Substitutions in a minibinder against an HTH hxlR-type domain-containing protein

The starting design was a 70-residue minibinder of four helices, and it could not be placed reliably on its target, an HTH hxlR-type domain-containing protein. All structures and binding effects here were computed, and only experiments could confirm them.

Target sequence: MDDCLPSYTPLEDTGFGYTLSLINGKYKMIIMYWLYGKTVMRFNEMQRCIGNISFRTLSNTLKELERDGLIIRKEYPQIPPKVEYRLSERGQSLIPLLDMMCEWGEQNKPS

Starting binder sequence: SLDLYIAMLYIAAKKGNEKMIRKVVKMLKNMTFEEIKAELYQRGIGKDDPEEGEIVFSRIKSVIEKIKAE

Each round made substitutions in the incumbent, meaning the best binder so far, and compared the variant with it.

Round 1. Scored Y10->H. Predicted verdict: a loss. The substitution put a smaller, more polar ring on binder helix 1. Neither version had a dependable placement on the target, so no contact could explain the result. The starting design stayed.

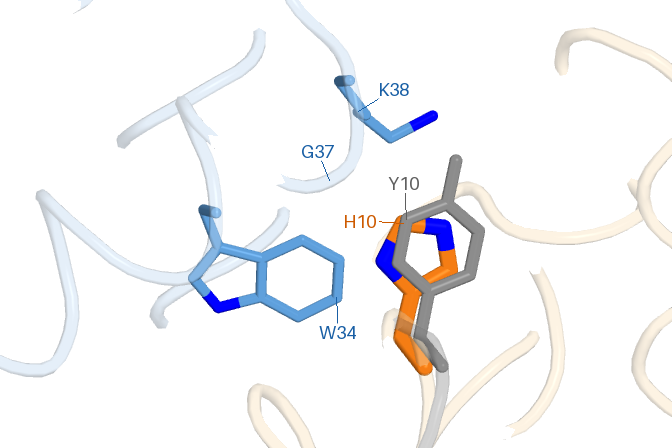
Y10->H beside target W34, G37 and K38, with the old side chain gray, the new one orange and target residues blue. Dashes in these pictures mark polar contacts in a single prediction; the text counts only contacts that most of the models share.

Round 2. So, the A7->E/R43->I/I45->L variant versus the incumbent: it was predicted to bind more weakly. It added a negative charge to helix 1, removed a positive one from helix 3 and reshaped a loop side chain. The placement remained uncertain, and the loss could not be assigned to any one change.

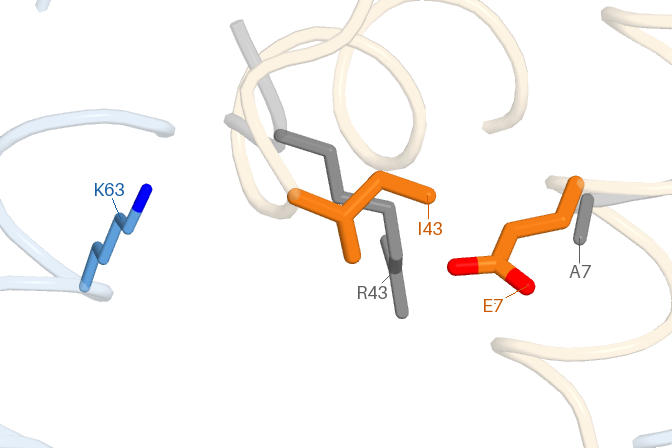
R43->I and A7->E with target K63, the old binder laid onto the new pose.

Round 3. As for A7->V, the variant was predicted to bind far more tightly. The binder now took a definite position, with V7 on helix 1 resting against target Y33 and W34. Valine's two extra methyl groups probably helped the helix settle on this aromatic patch. The variant became the incumbent.

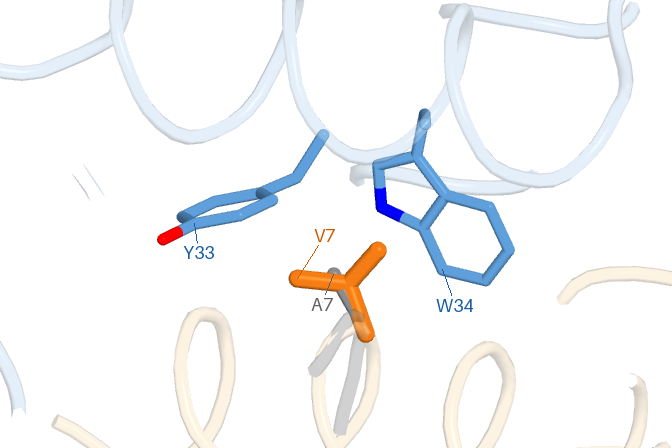
A7->V beside target Y33 and W34.

Round 4. Status of I11->A: predicted affinity improved greatly over the incumbent. Binder I11 had pressed against target Y33, Y36 and G37, which alanine only grazed. Three neighbours on helix 1 gained contacts: Y5 with target C102, M8 with target Y33, and K14 with target G37. The bulky isoleucine had probably propped the helix away from the surface, so trimming one side chain let several others reach it. A11 was carried forward with V7.

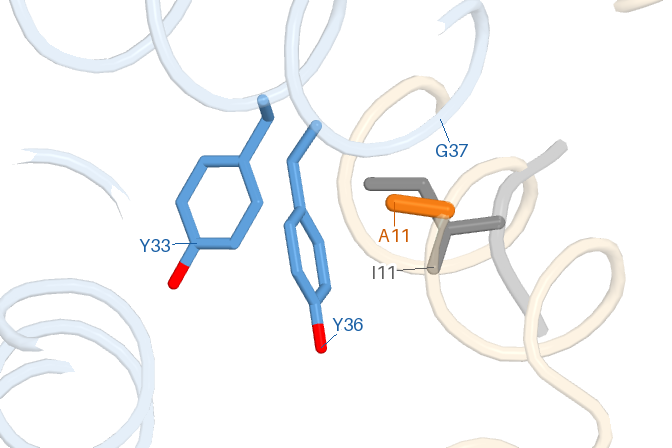
I11->A beside target Y33, Y36 and G37.

Round 5. Scored M8->L/M20->H/M27->L. Predicted verdict: a large loss. Binder L8 kept target Y33 but lost C102. On helix 2, H20 still lay against target D99, while L27 kept only E106 of the target's C102, E103 and E106. Branched leucine may have lacked methionine's reach at both positions, though the three effects could not be separated.

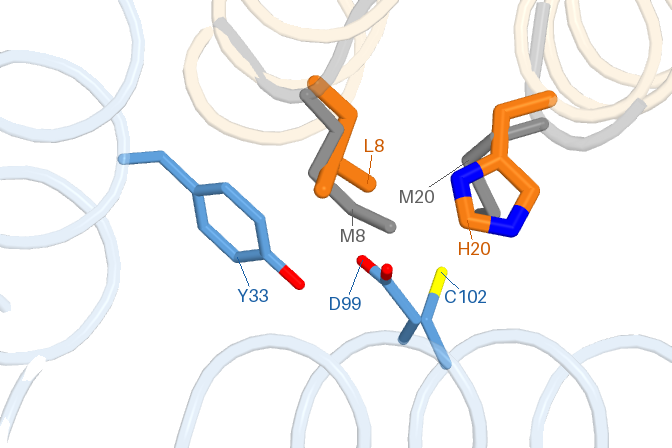
M8->L and M20->H with target Y33, D99 and C102.

Round 6. The K47->I variant versus the incumbent: they were predicted to bind about the same. This binder loop position had no lasting contact with the target in either form. Binder Y5 and M27 both lost touch with target C102 at no evident cost, which cautioned against reading much into those contacts alone. K47 was kept.

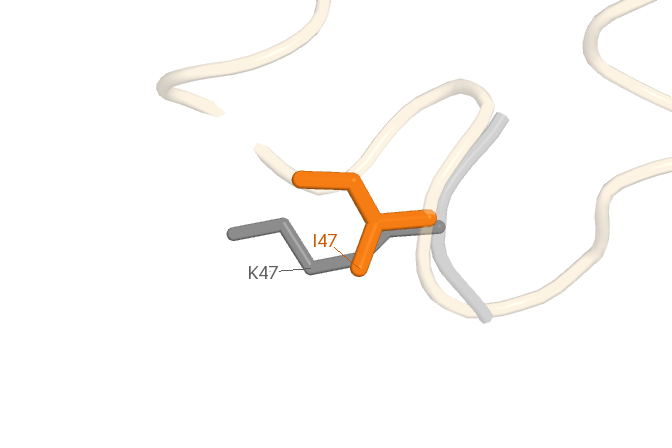
K47->I, with no target residue near enough to draw.

Round 7. Regarding L2->I/V7->A/M20->K, the variant was predicted to bind more tightly. Binder position 2 made no steady contact either way, and the return to A7 kept target W34 while giving up I30 and Y33. K20 lay against target D99 as methionine had, and added a salt bridge to it. Binder R43 gained hydrogen bonds to the backbone of target C49 and I50, while binder K14 lost one to target G37. The new polar contacts plausibly outweighed what was lost, although this round isolated none of the substitutions. All three entered the incumbent.

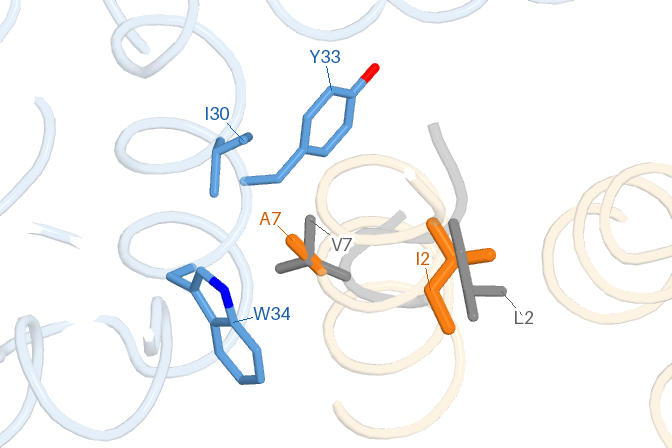
V7->A and L2->I with target I30, Y33 and W34.

Round 8. Status of I67->M: predicted affinity was about that of the incumbent. Neither side chain at this helix 4 position engaged the target, which fitted the neutral result of exchanging one hydrophobic residue for another. I67 stayed.

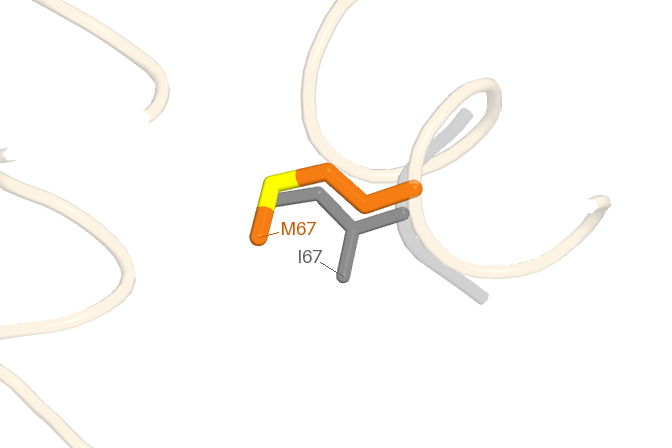
I67->M, with no target residue within drawing range.

Round 9. Scored D3->M/A11->L/M27->R. Predicted verdict: a large loss. Binder M3 gained packing with target I30 and N52, and L11 with target Y33 and Y36, but R27 lost target C102. Hydrogen bonds from binder K15 and R43 to the backbone of target Y36 and I50, respectively, also disappeared. Renewed bulk at position 11 was a plausible cause given round 4, though it was not tested alone.

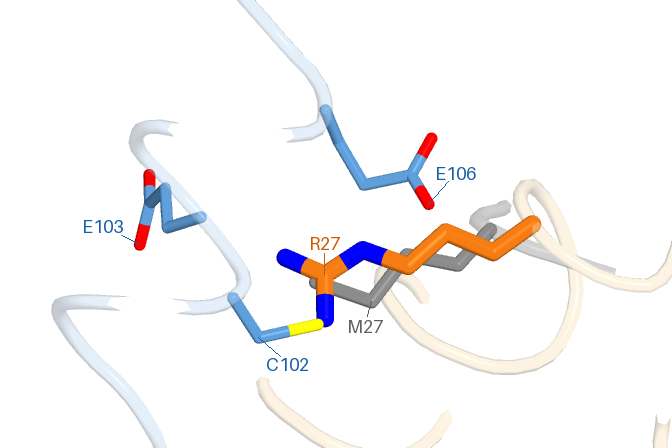
M27->R beside target C102, E103 and E106.

Round 10. So, the R43->M variant versus the incumbent: it was predicted to bind far more weakly. From helix 3, methionine still lay against target W34 and C49, but it could not donate arginine's hydrogen bonds to the backbone of target C49 and I50. Since the packing survived, this single substitution pointed to the guanidinium group as the valuable part of the side chain.

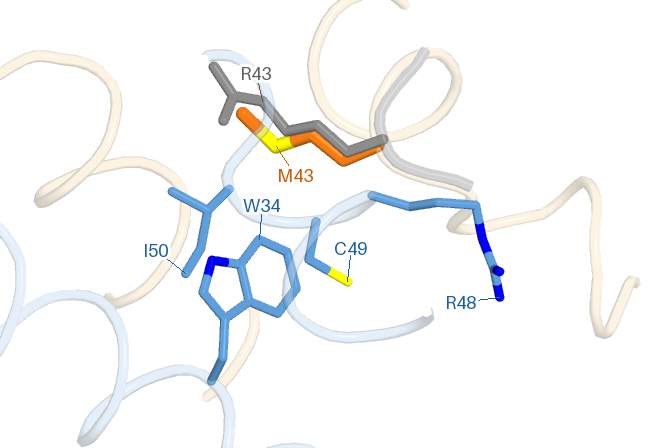
R43->M among target W34, R48, C49 and I50.

Round 11. With Y10->L, the binder was predicted to hold the target more loosely. Leucine met the same target residues as tyrosine, W34, G37 and K38, so the contacts did not explain the loss. A broad phenol ring may have covered this patch better, which would also fit the poorer result for histidine in round 1.

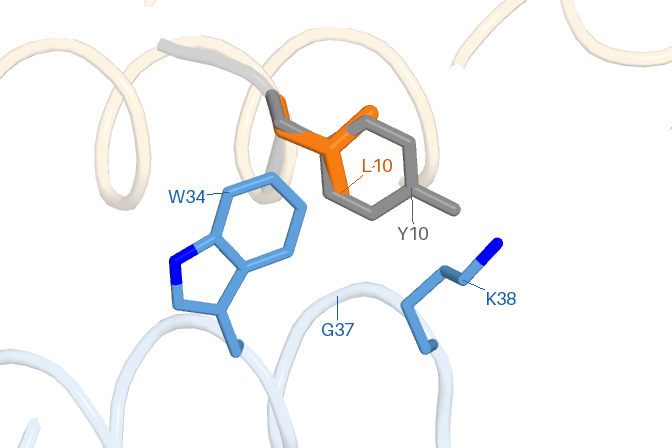
Y10->L beside target W34, G37 and K38.

Round 12. Status of D3->E/K19->E/A38->E: predicted affinity was essentially retained. Binder E3 only brushed target I30, I50 and N52, and positions 19 and 38, on helices 2 and 3, had no stable contacts. The added negative charge thus lay outside the interface. Binder R43 lost its hydrogen bond to target I50 without apparent penalty. The incumbent stood.

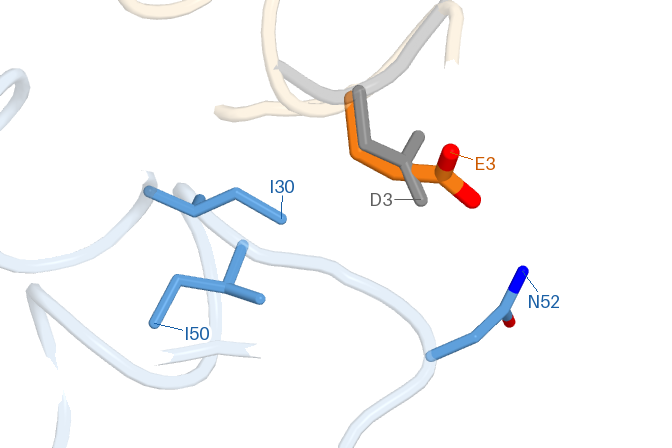
D3->E near target I30, I50 and N52.

Round 13. Scored K20->I. Predicted verdict: a loss. Isoleucine still touched target D99 but could not form the salt bridge. Elsewhere, binder A11 settled against target Y33 and binder R43 lost its bond to target I50. The result suggested that a positive charge facing the aspartate was worth more than packing alone.

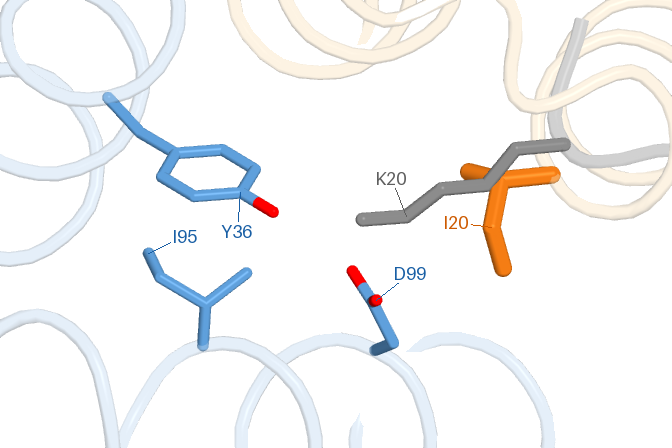
K20->I with target Y36, I95 and D99.

Round 14. The A11->P/K15->F/M27->W variant versus the incumbent: computed binding was about equal. The compact P11 sat against target Y36 and G37, as did F15, which lacked lysine's hydrogen bond to the target Y36 backbone. W27 spanned target C102, E103 and E106. Among other shifts, binder I6 gained target W34 and binder E52 lost its salt bridge to target K38. Gains and losses may have cancelled, and the set was not adopted.

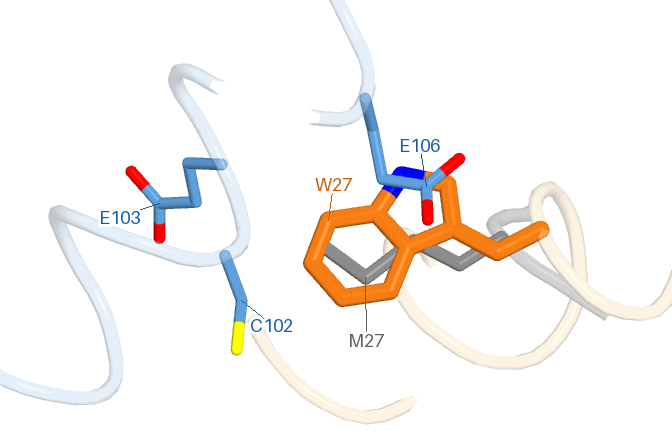
M27->W beside target C102, E103 and E106.

Round 15. As for D48->E, the variant was expected to bind much like the incumbent. Binder D48, in a loop, had formed a salt bridge with target R48, whereas the longer glutamate made only glancing contact. That bridge apparently contributed little, as is common for charge pairs exposed to water. D48 stayed.

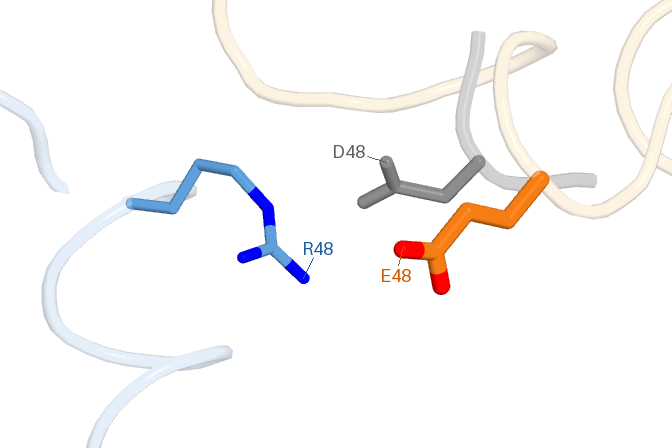
Binder D48->E beside target R48.

Round 16. Status of M8->E/K29->D/R43->L: predicted affinity fell sharply. Binder E8 gained a hydrogen bond to target Y33, but lost target C102 and brought its negative charge close to target D99. L43 kept its packing with target W34 and C49 but made neither backbone hydrogen bond, echoing round 10. Binder loop position 29 made no steady contact. Charge repulsion and the missing arginine could both have contributed.

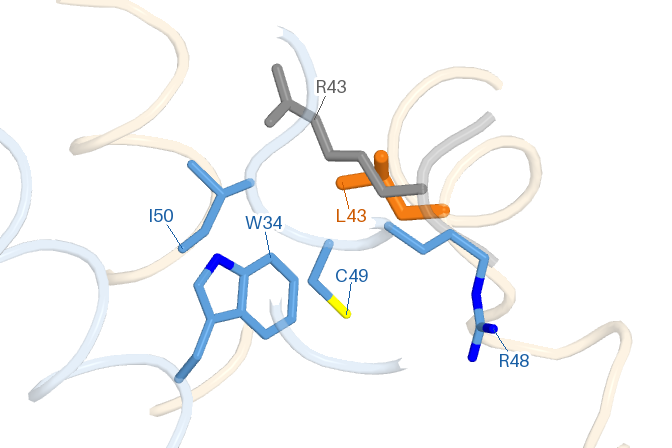
R43->L among target W34, R48, C49 and I50.

Round 17. Scored L4->W/A7->M/M8->D. Predicted verdict: a large loss. In the incumbent, L4 had rested on target M29, I30 and Y33, A7 on target W34, and M8 on target Y33 and C102. The variant could no longer be placed reliably. Two larger side chains and a new charge probably disrupted this hydrophobic face of helix 1, in unknown proportions.

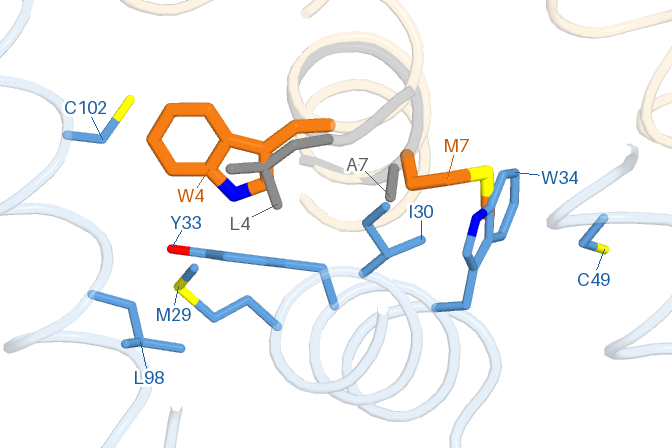
L4->W and A7->M with target M29, I30, Y33, W34, C49, L98 and C102, the variant laid onto the earlier design's pose.

Round 18. So, the K15->W/M27->Y/D48->E variant versus the incumbent: they were predicted to bind alike. Binder W15 preserved both the packing and the backbone hydrogen bond with target Y36, and Y27 kept target C102 and E106. Binder E48 lost target R48. Aromatic residues seemed acceptable at positions 15 and 27, but the incumbent remained.

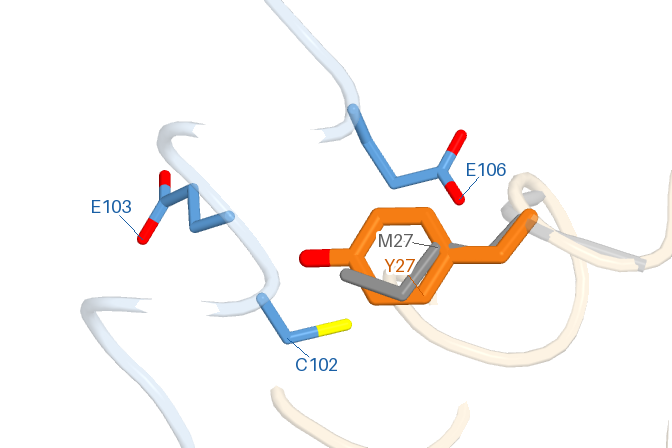
M27->Y beside target C102, E103 and E106.

Round 19. With K20->R, the binder was predicted to hold the target about as tightly as before. Arginine kept the packing and salt bridge with target D99 and added a bridge to target E103. Having a positive charge here seemed to matter more than giving it another partner. K20 was kept.

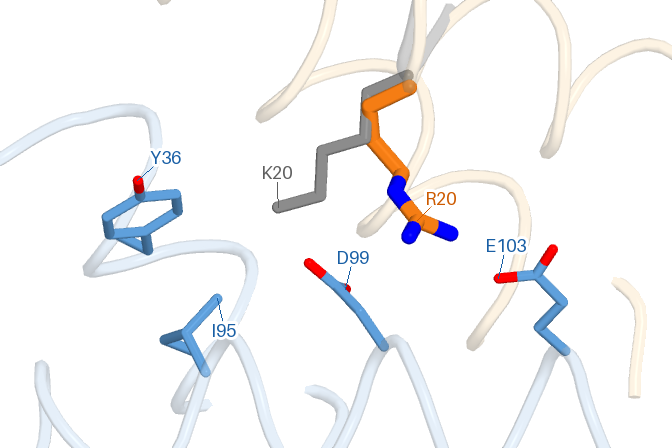
K20->R with target Y36, I95, D99 and E103.

The best design overall was the incumbent from round 7, which differed from the start by L2->I/I11->A/M20->K. It had a confidently modelled interface and was predicted to bind far better than the starting design.

Final binder sequence: SIDLYIAMLYAAAKKGNEKKIRKVVKMLKNMTFEEIKAELYQRGIGKDDPEEGEIVFSRIKSVIEKIKAE

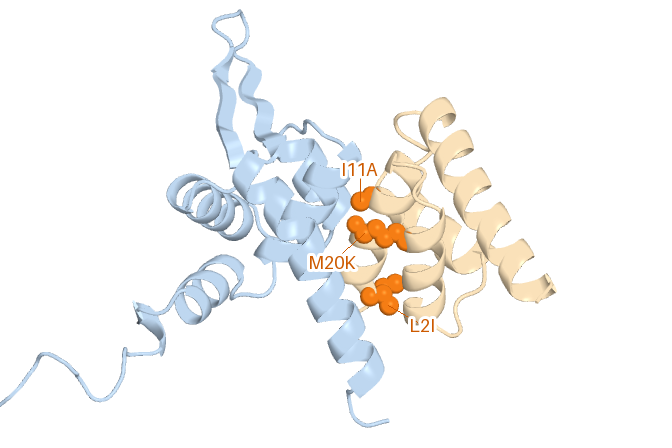
The whole final complex, with the target pale blue, the binder pale orange and side chains that differ from the start as orange spheres.

The predictions favored a binder whose helix 1 lay close against the target's aromatic patch at Y33, W34 and Y36. Binder L4 and M8 supplied hydrophobic packing, tyrosine did better than leucine or histidine at position 10, and a small residue at 11 appeared to let the helix seat. At binder position 7, valine helped the starting design, while alanine sufficed in the final one. Around this core, the predictions favored arginine at binder position 43, hydrogen bonding to the target backbone at C49, and lysine or arginine at 20, facing target D99.

Binder Y5, K23, I45 and E52 also met target E106, E103, W34 and K38, respectively, but were never varied alone. Binder positions 15 and 27 accepted aromatic residues in combined substitutions, and the changes at 47, 48 and 67 made little difference. The predictions argued against bulky aliphatic residues at 11 and hydrophobic replacements at 20 or 43. On the weaker evidence of combined substitutions, they also disfavored an acid at 8, leucine at 8 or 27, and added bulk at 4 and 7 together.